# Designing an antibody Fv against a LuxR-type domain

The target is an HTH luxR-type domain-containing protein from a Bacillota bacterium.

Target sequence: MAQLPSPHRPNLLDQLSPREREILPLVAQGKDNREIGSILFISEKTAKNYVTSIRKKLGLKNRTQIALFALKEGIINLDDTID

Starting Fv, numbered sequentially along each chain: VH: EVKLEESGGGLVQPGGSMKLSCAASGFTFSDNNMDWVRQSPEKGLEWVAEITSKALGGAIHYAESVKGRFTVSRDDSKSSVYLQMNSLRAEDTGIYYCSGRDFEYWGQGTLVTVSA VL: QVVLTQSPGIMSASPGEKVTITCSASSSVPFIYWFQQKPGTSPKLWIYSTSKLASGVPARFRGSGSGTSYSLTISRMEAEDAATYYCQQRGPGTITFGGGTKLEIK

Predicted complex (target, then binder):
């Protein structure tokens, strides 16, 4: 497994709620908001809003950076992203 | 350290009103959902209401048993969530907990007794 | 709304004994959450997202299940594990708890 450099920020993952911690790996696996909503039994709009909340809490600019962050932190592996 | 502190509970007559408050600290209140949960010996834990963060649309949901009688609100500038309870019934008696960040944080609870 | 049925309602276990508490949902849910509560205290998030241990939860605890059938397992009962355990689901616009399982030490 590839290992990413450690972030210098405080434990940003500790800022995520349990629901946001459930959504983060789904985003990193390439699920779109409709797919996330189907998996979690929430609306596409609610899923989009959660992704926005995650992005803001982590200080990230976009969805791609969320996926890169999850890889860097070892939340997912590259094998998980082949779906 | 995270702290949630409920207040405003007490004795009230059936049909009466009461407003509960919950003051929060130790986390970014405005970024997180807040919930009210009550507990009684007869029903155990019972979810009452949720108000989501602004980022999640500020959505409000109620348990069916309290719809039309209870109103949840929040004031992010005071890091506080409120529960206005009207038309109170004996079955509303219980300990009312404030819970935050998707039930990760809990206050100590405030007792509400609805009795003639 | 999804009804959660916990079994058993009350049980006892000796130290070192394996404990299993079940939570059955009336319709499929994506995750179950578990809370521990001791008398005179607030509930504590114990297990989230079905199988992930909350901070500070001992490794002897395990959550598992899918669909409508979920469980909390303690591999070896300890006296400090005596508590009431509640399961929870978080459906669209409605959140429900199971009725609780009171776990006592023998």
């Amino acid at each position: 497994m590839a290992q990413l450099p450690s972030p210098h920020r405080p434990n940003l993952l500790d800022q995520l709620s349990p629901r946001e911690r459930e959504i983060l790996p789904l985003v990193a696996q390439g699920k779109d908001n409709r797919e996330i909503g189907s998996i979690l039994f929430i609306s596409e709009k609610t899923a989009k809003n959660y992704v926005t909340s995650i992005r803001k809490k982590l200080g990230l600019k976009n969805r791609t950076q969320i996926a890169l962050f999850a890889l860097k932190e070892g939340i997912i592996n590259l094998d998980d992203t082949i779906d | 350290e995270v702290k949630l502190e409920e207040s405003g509970g007490g004795l009230v007559q059936p049909g009466g009103s009461m407003k509960l408050s919950c003051a929060a600290s130790g986390f970014t209140f405005s970024d997180n959902n807040m919930d009210w949960v009550r507990q009684s010996p007869e029903k155990g834990l019972e979810w009452v209401a949720e108000i989501t963060s602004k980022a999640l649309g500020g959505a409000i949901h109620y348990a069916e048993s309290v719809k039309g009688r209870f109103t949840v609100s929040r004031d992010d500038s005071k890091s506080s969530v409120y529960l206005q309870m009207n038309s109170l019934r004996a079955e509303d008696t219980g300990i009312y907990y404030c819970s935050g960040r998707d039930f990760e944080y809990w206050g100590q609870g405030t007792l509400v007794t609805v009795s003639a | 709304q999804v009804v959660l049925t916990q079994s058993p309602g009350i049980m006892s276990a000796s130290p070192g004994e394996k404990v299993t508490i079940t939570c059955s949902a009336s319709s499929s849910v994506p995750f179950i959450y578990w809370f521990q509560q001791k008398p005179g205290t607030s509930p504590k998030l114990w297990i989230y997202s079905t199988s992930k241990l909350a901070s500070g939860v001992p490794a002897r605890f395990r959550g598992s299940g899918s669909g409508t059938s979920y469980s909390l397992t303690i591999s070896r009962m300890e006296a400090e594990d005596a508590a009431t355990y509640y399961c929870q689901q978080r459906g669209p616009g409605t959140i429900t708890f199971g009725g609780g399982t009171k776990l006592e030490i023998k």

All structures and outcomes here are computed predictions, with no binding measurements behind them.

## Candidate 1

Problem: What follows from heavy-chain A to E at position 55 and R to A at 101, plus light-chain R to T at 90?

Solution: The candidate ties with the starting design in silico and is set aside. E55 gains a salt bridge to target K56, but A101 and T90 give up the arginines' hydrogen bonds to the target. Gains and losses may cancel.

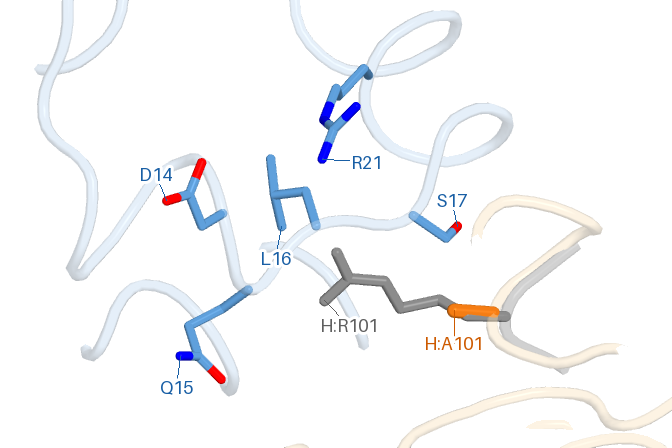
Heavy-chain R to A at 101 near target D14, Q15, S17 and R21, with the old side chain gray, the new orange and target residues blue. Only one of the repeated predictions is pictured each time, with dashes for its possible hydrogen bonds; some don't hold up in repeat predictions, and the text doesn't count them.

## Candidate 2

Problem: What does heavy-chain A to V at position 55 do alone?

Solution: It outperforms the starting design in silico and becomes the incumbent. In CDR-H2, alanine only grazes target N49, whereas valine rests against target T52 and S53. Its extra methyl groups probably fill space along that helix.

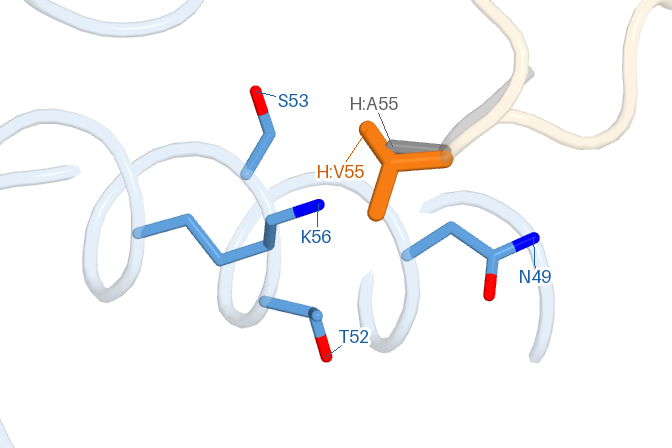
Heavy-chain A to V at 55, with target N49, T52, S53 and K56.

## Candidate 3

Problem: How does heavy-chain G to D at position 57 fare with light-chain R to T at 90?

Solution: This is expected to be a stronger binder, and both substitutions carry forward. G57 has no lasting contact, while D57 forms a salt bridge with target K45 and a hydrogen bond with N49. Position 90 only brushes target R19 either way, so aspartate is the likelier contributor, though it is not tested alone.

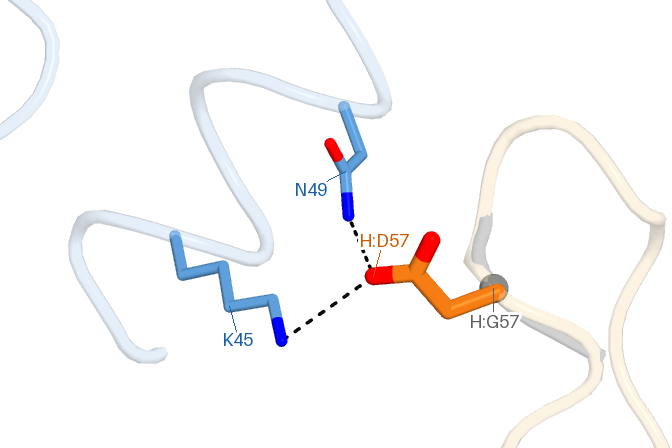
Heavy-chain G to D at 57, with target K45 and N49.

## Candidate 4

Problem: Does light-chain P to G at position 30 matter?

Solution: Predicted binding is about level, so the incumbent stays. This CDR-L1 proline lies against target L40 and F41, while glycine just skims I39 and F41. A new hydrogen bond from light-chain Y33 to the target R19 backbone may compensate.

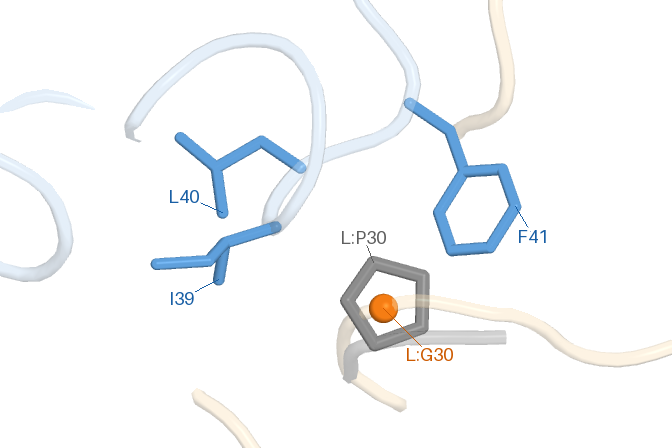
Light-chain P to G at 30, with target I39, L40 and F41.

## Candidate 5

Problem: What about heavy-chain E to Y at position 50 and D to I at 102, with light-chain S to G at 28?

Solution: The candidate underperforms badly in silico, and no reliable complex emerges. In the incumbent, E50 and D102 both form salt bridges with target R19, and D102 hydrogen-bonds to S17. Removing both acids probably matters more than losing S28's faint contact with target F41.

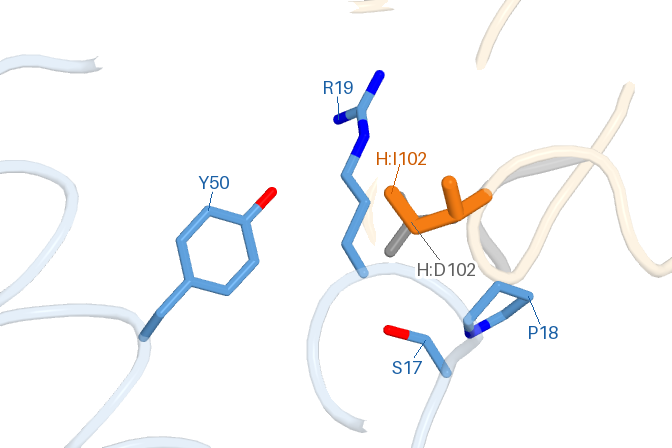
Heavy-chain D to I at 102, overlaid on the incumbent's pose, with target S17, P18, R19 and Y50.

## Candidate 6

Problem: How does light-chain S to E at position 49 compare?

Solution: A weaker binder is expected. This CDR-L2 serine hydrogen-bonds to target E22. Glutamate keeps the contact but loses the bond, and putting one acid against another probably adds repulsion.

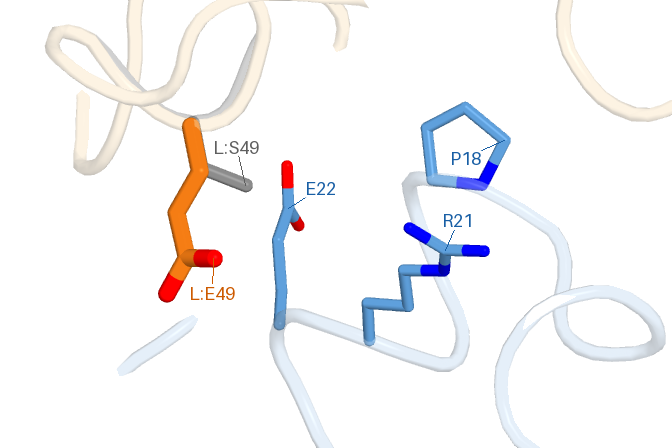
Light-chain S to E at 49, with target P18, R21 and E22.

## Candidate 7

Problem: What comes of light-chain P to F at position 30 and F to R at 31?

Solution: The pair underperforms in silico. F30 shifts contact from target F41 to I39. R31 gains a salt bridge to target E22, but leaves L40 and brings positive charge near R19, while light-chain S49 loses its bond to E22. The new bridge apparently cannot cover these costs.

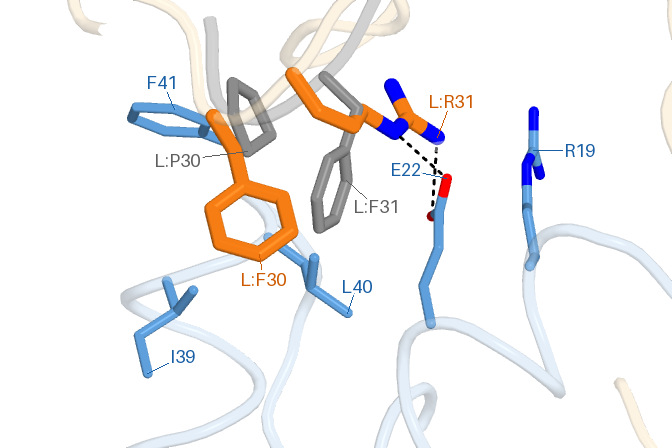
Light-chain P to F at 30 and F to R at 31, with target R19, E22, I39, L40 and F41.

## Candidate 8

Problem: Where do heavy-chain N to V at position 33 and light-chain P to V at 30 lead?

Solution: They give what is expected to be a weaker binder. V30 covers target L40 and F41 much as proline does. In CDR-H1, however, valine cannot make N33's hydrogen bond to target Y50, the more plausible cause.

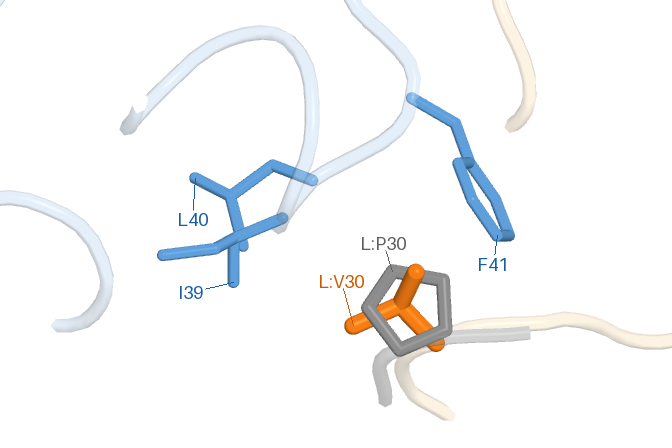
Light-chain P to V at 30, with target I39, L40 and F41.

## Candidate 9

Problem: What if heavy-chain D to G at position 57 joins light-chain P to K at 30 and P to R at 92?

Solution: In silico, the candidate underperforms. G57 forfeits the links to target K45 and N49. K30 and R92 still touch target F41, but add charge beside a hydrophobic patch. Either effect could contribute.

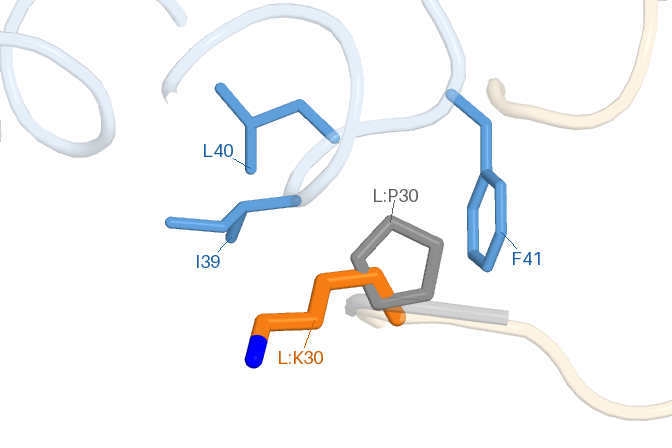
Light-chain P to K at 30, with target I39, L40 and F41.

## Candidate 10

Problem: What is the effect of light-chain S to I at position 28?

Solution: Little changes in silico, and serine stays. Isoleucine turns a glancing contact with target F41 into real packing. That suits an aromatic ring, so the contacts do not explain the flat result.

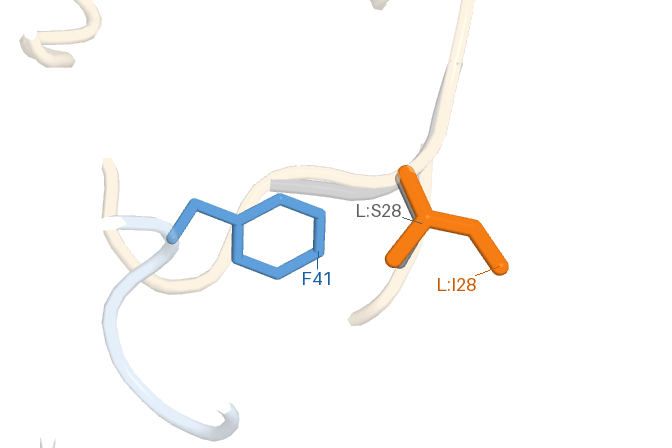
Light-chain S to I at 28, with target F41.

## Candidate 11

Problem: How do heavy-chain E to I at position 50 and D to L at 102 fare with light-chain S to K at 49?

Solution: This is expected to be a much weaker binder, with no dependable placement on the target. Both acidic partners of target R19 are gone again, along with the serine that bonds to E22. The parallel with candidate 5 points to the acids, without isolating them.

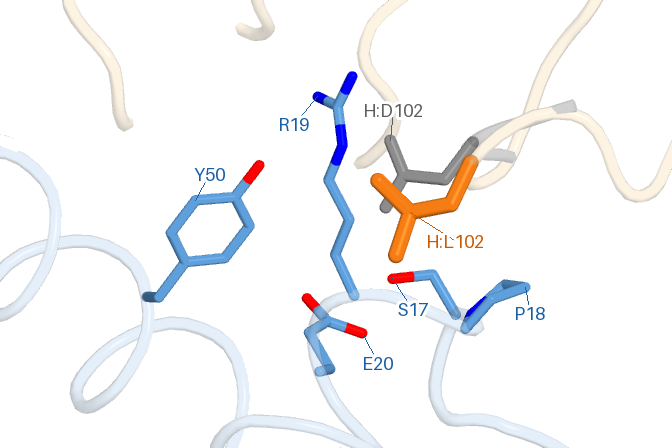
Heavy-chain D to L at 102, overlaid on the incumbent's pose, with target S17, P18, R19, E20 and Y50.

## Candidate 12

Problem: Does heavy-chain D to L at position 31 shift anything?

Solution: The prediction is essentially unchanged, and the incumbent holds. Aspartate hardly reaches target S53 and K57, while leucine leans on K57. That contact may merely replace a loose attraction between opposite charges.

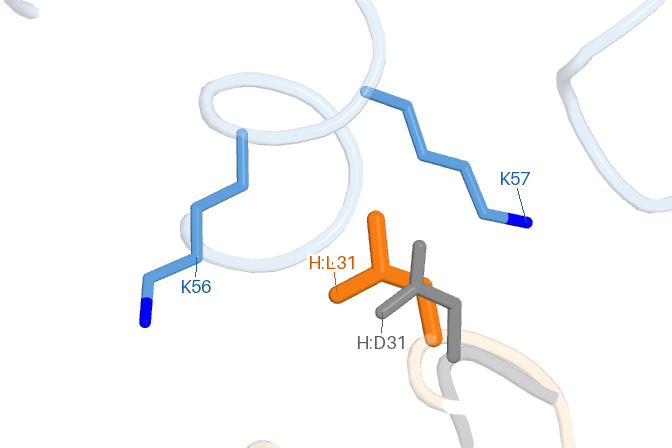
Heavy-chain D to L at 31, with target K56 and K57.

## Candidate 13

Problem: What happens with heavy-chain D to G at position 102 and light-chain Y to H at 33?

Solution: The combination underperforms in silico. Glycine drops CDR-H3's hydrogen bond to target S17 and salt bridge to R19. The shorter histidine loses tyrosine's bond to target E22 and scarcely reaches P18. Both losses may count.

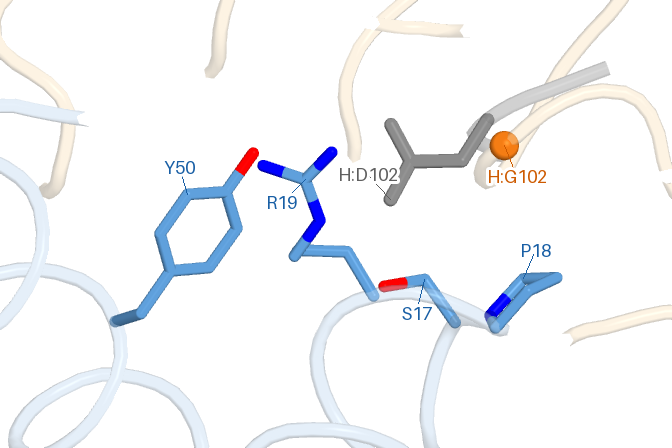
Heavy-chain D to G at 102, with target S17, P18, R19 and Y50.

## Candidate 14

Problem: What results from heavy-chain R to A at position 101, with light-chain P to G at 30 and I to F at 32?

Solution: The candidate outperforms in silico and becomes the incumbent. A101 gives up backbone hydrogen bonds to target D14 and Q15, but removes a positive charge near R21. G30 touches the target only lightly, and F32 makes no lasting contact.

CDR-L1 seems to resettle: light-chain F31 adds packing on target R19 and I23, and S28 on F41, although Y33 lets go of E22. Charge relief and a better loop fit could both help, but no single substitution can take the credit.

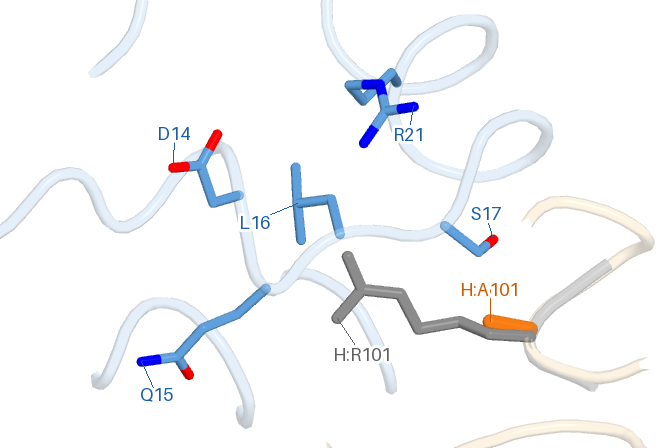
Heavy-chain R to A at 101, with target D14, Q15, S17 and R21.

## Candidate 15

Problem: What does light-chain G to E at position 30 bring?

Solution: Predicted binding falls sharply. Glutamate reaches target L40 and F41, probably a poor setting for a negative charge, especially with E22 nearby. Light-chain S28 also leaves target F41, light-chain F31 leaves I23, and heavy-chain N33 loses its bond to Y50.

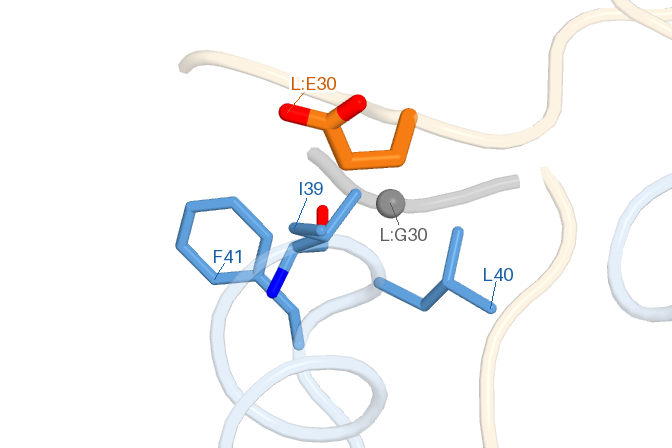
Light-chain G to E at 30, with target I39, L40 and F41.

## Candidate 16

Problem: And heavy-chain V to G at position 55?

Solution: It is expected to be a weaker binder. Valine's packing on target T52, S53 and K56 shrinks to a faint contact with N49. As in candidate 2, this site seems to reward a side chain that reaches the helix.

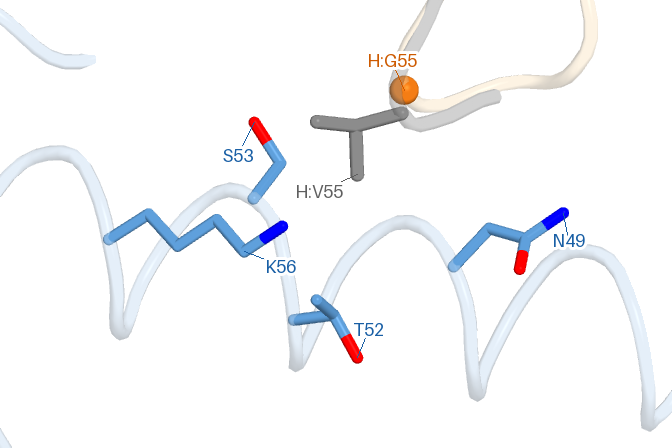
Heavy-chain V to G at 55, with target N49, T52, S53 and K56.

## Candidate 17

Problem: How does heavy-chain D to L at position 57 pair with light-chain S to E at 49?

Solution: The pair underperforms heavily in silico, leaving the binding pose uncertain. Leucine cannot reproduce aspartate's polar links to target K45 and N49. E49, already unfavorable in candidate 6, replaces a hydrogen-bond partner of target E22 with a like charge. The penalties probably add up.

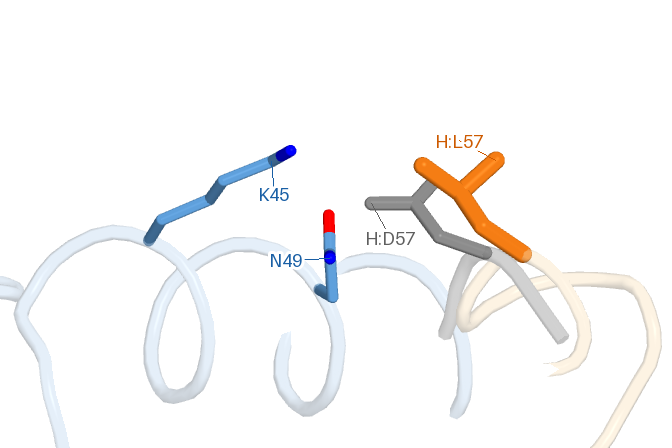
Heavy-chain D to L at 57, overlaid on the incumbent's pose, with target K45 and N49.

## Candidate 18

Problem: What follows from light-chain F to L at position 31, Y to R at 33 and S to N at 49?

Solution: A far weaker binder is expected. L31 no longer reaches target I23. R33 trades packing on target P18 for a salt bridge to E22, and sits near R19. N49 still bonds to E22, but light-chain Y48 loses target P18 and R21. Lost packing and repulsion probably outweigh the bridge.

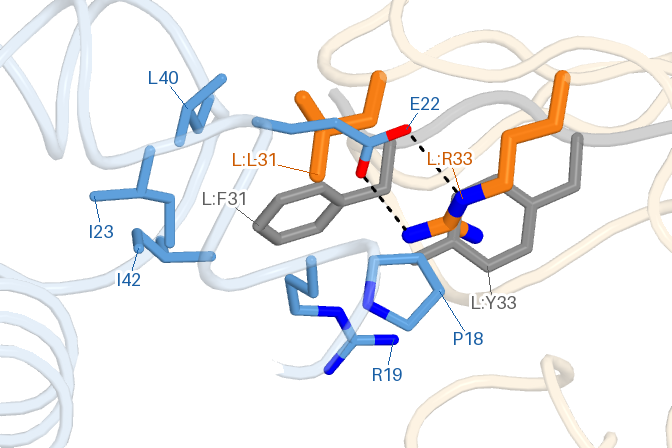
Light-chain F to L at 31 and Y to R at 33, with target P18, R19, E22, I23 and L40.

## The resulting design

Candidate 14 is the overall best, outperforming the start by a wide margin in silico with a confidently modelled interface. It carries heavy-chain V55, D57 and A101, and light-chain G30, F32 and T90.

Final sequence: VH: EVKLEESGGGLVQPGGSMKLSCAASGFTFSDNNMDWVRQSPEKGLEWVAEITSKVLDGAIHYAESVKGRFTVSRDDSKSSVYLQMNSLRAEDTGIYYCSGADFEYWGQGTLVTVSA VL: QVVLTQSPGIMSASPGEKVTITCSASSSVGFFYWFQQKPGTSPKLWIYSTSKLASGVPARFRGSGSGTSYSLTISRMEAEDAATYYCQQTGPGTITFGGGTKLEIK

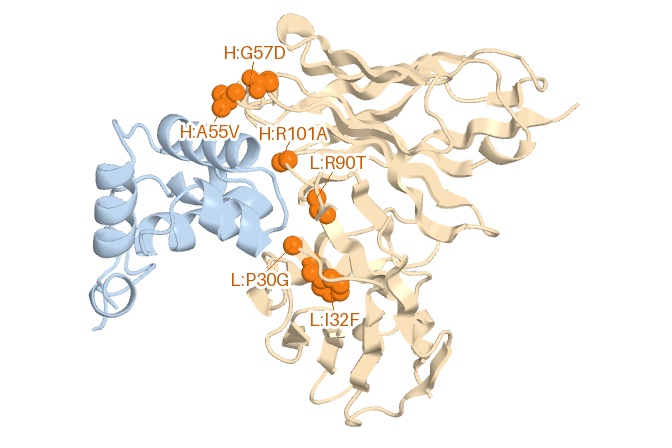
The final complex, with the target pale blue, the binder pale orange and side chains that differ from the start as orange spheres.

## What this target wants

The predictions favor acids facing the target's basic residues: heavy-chain E50 and D102 at R19, D57 at K45, and the untested E104 at R21. They also favor a modest hydrophobic side chain at heavy-chain 55, against target T52, S53 and K56, and hydrogen bonds from heavy-chain N33 to target Y50 and light-chain S49 to target E22.

Light-chain aromatics supply much of the modelled packing, with F31 across target R19, E22, I23 and L40, and Y33 and Y48 on P18.

The predictions disfavor glutamate at light-chain 30 or 49, glycine at heavy-chain 55, and combinations that strip the acids from target R19. Arginine at light-chain 31 or 33 also looks risky, since reaching target E22 brings it close to R19.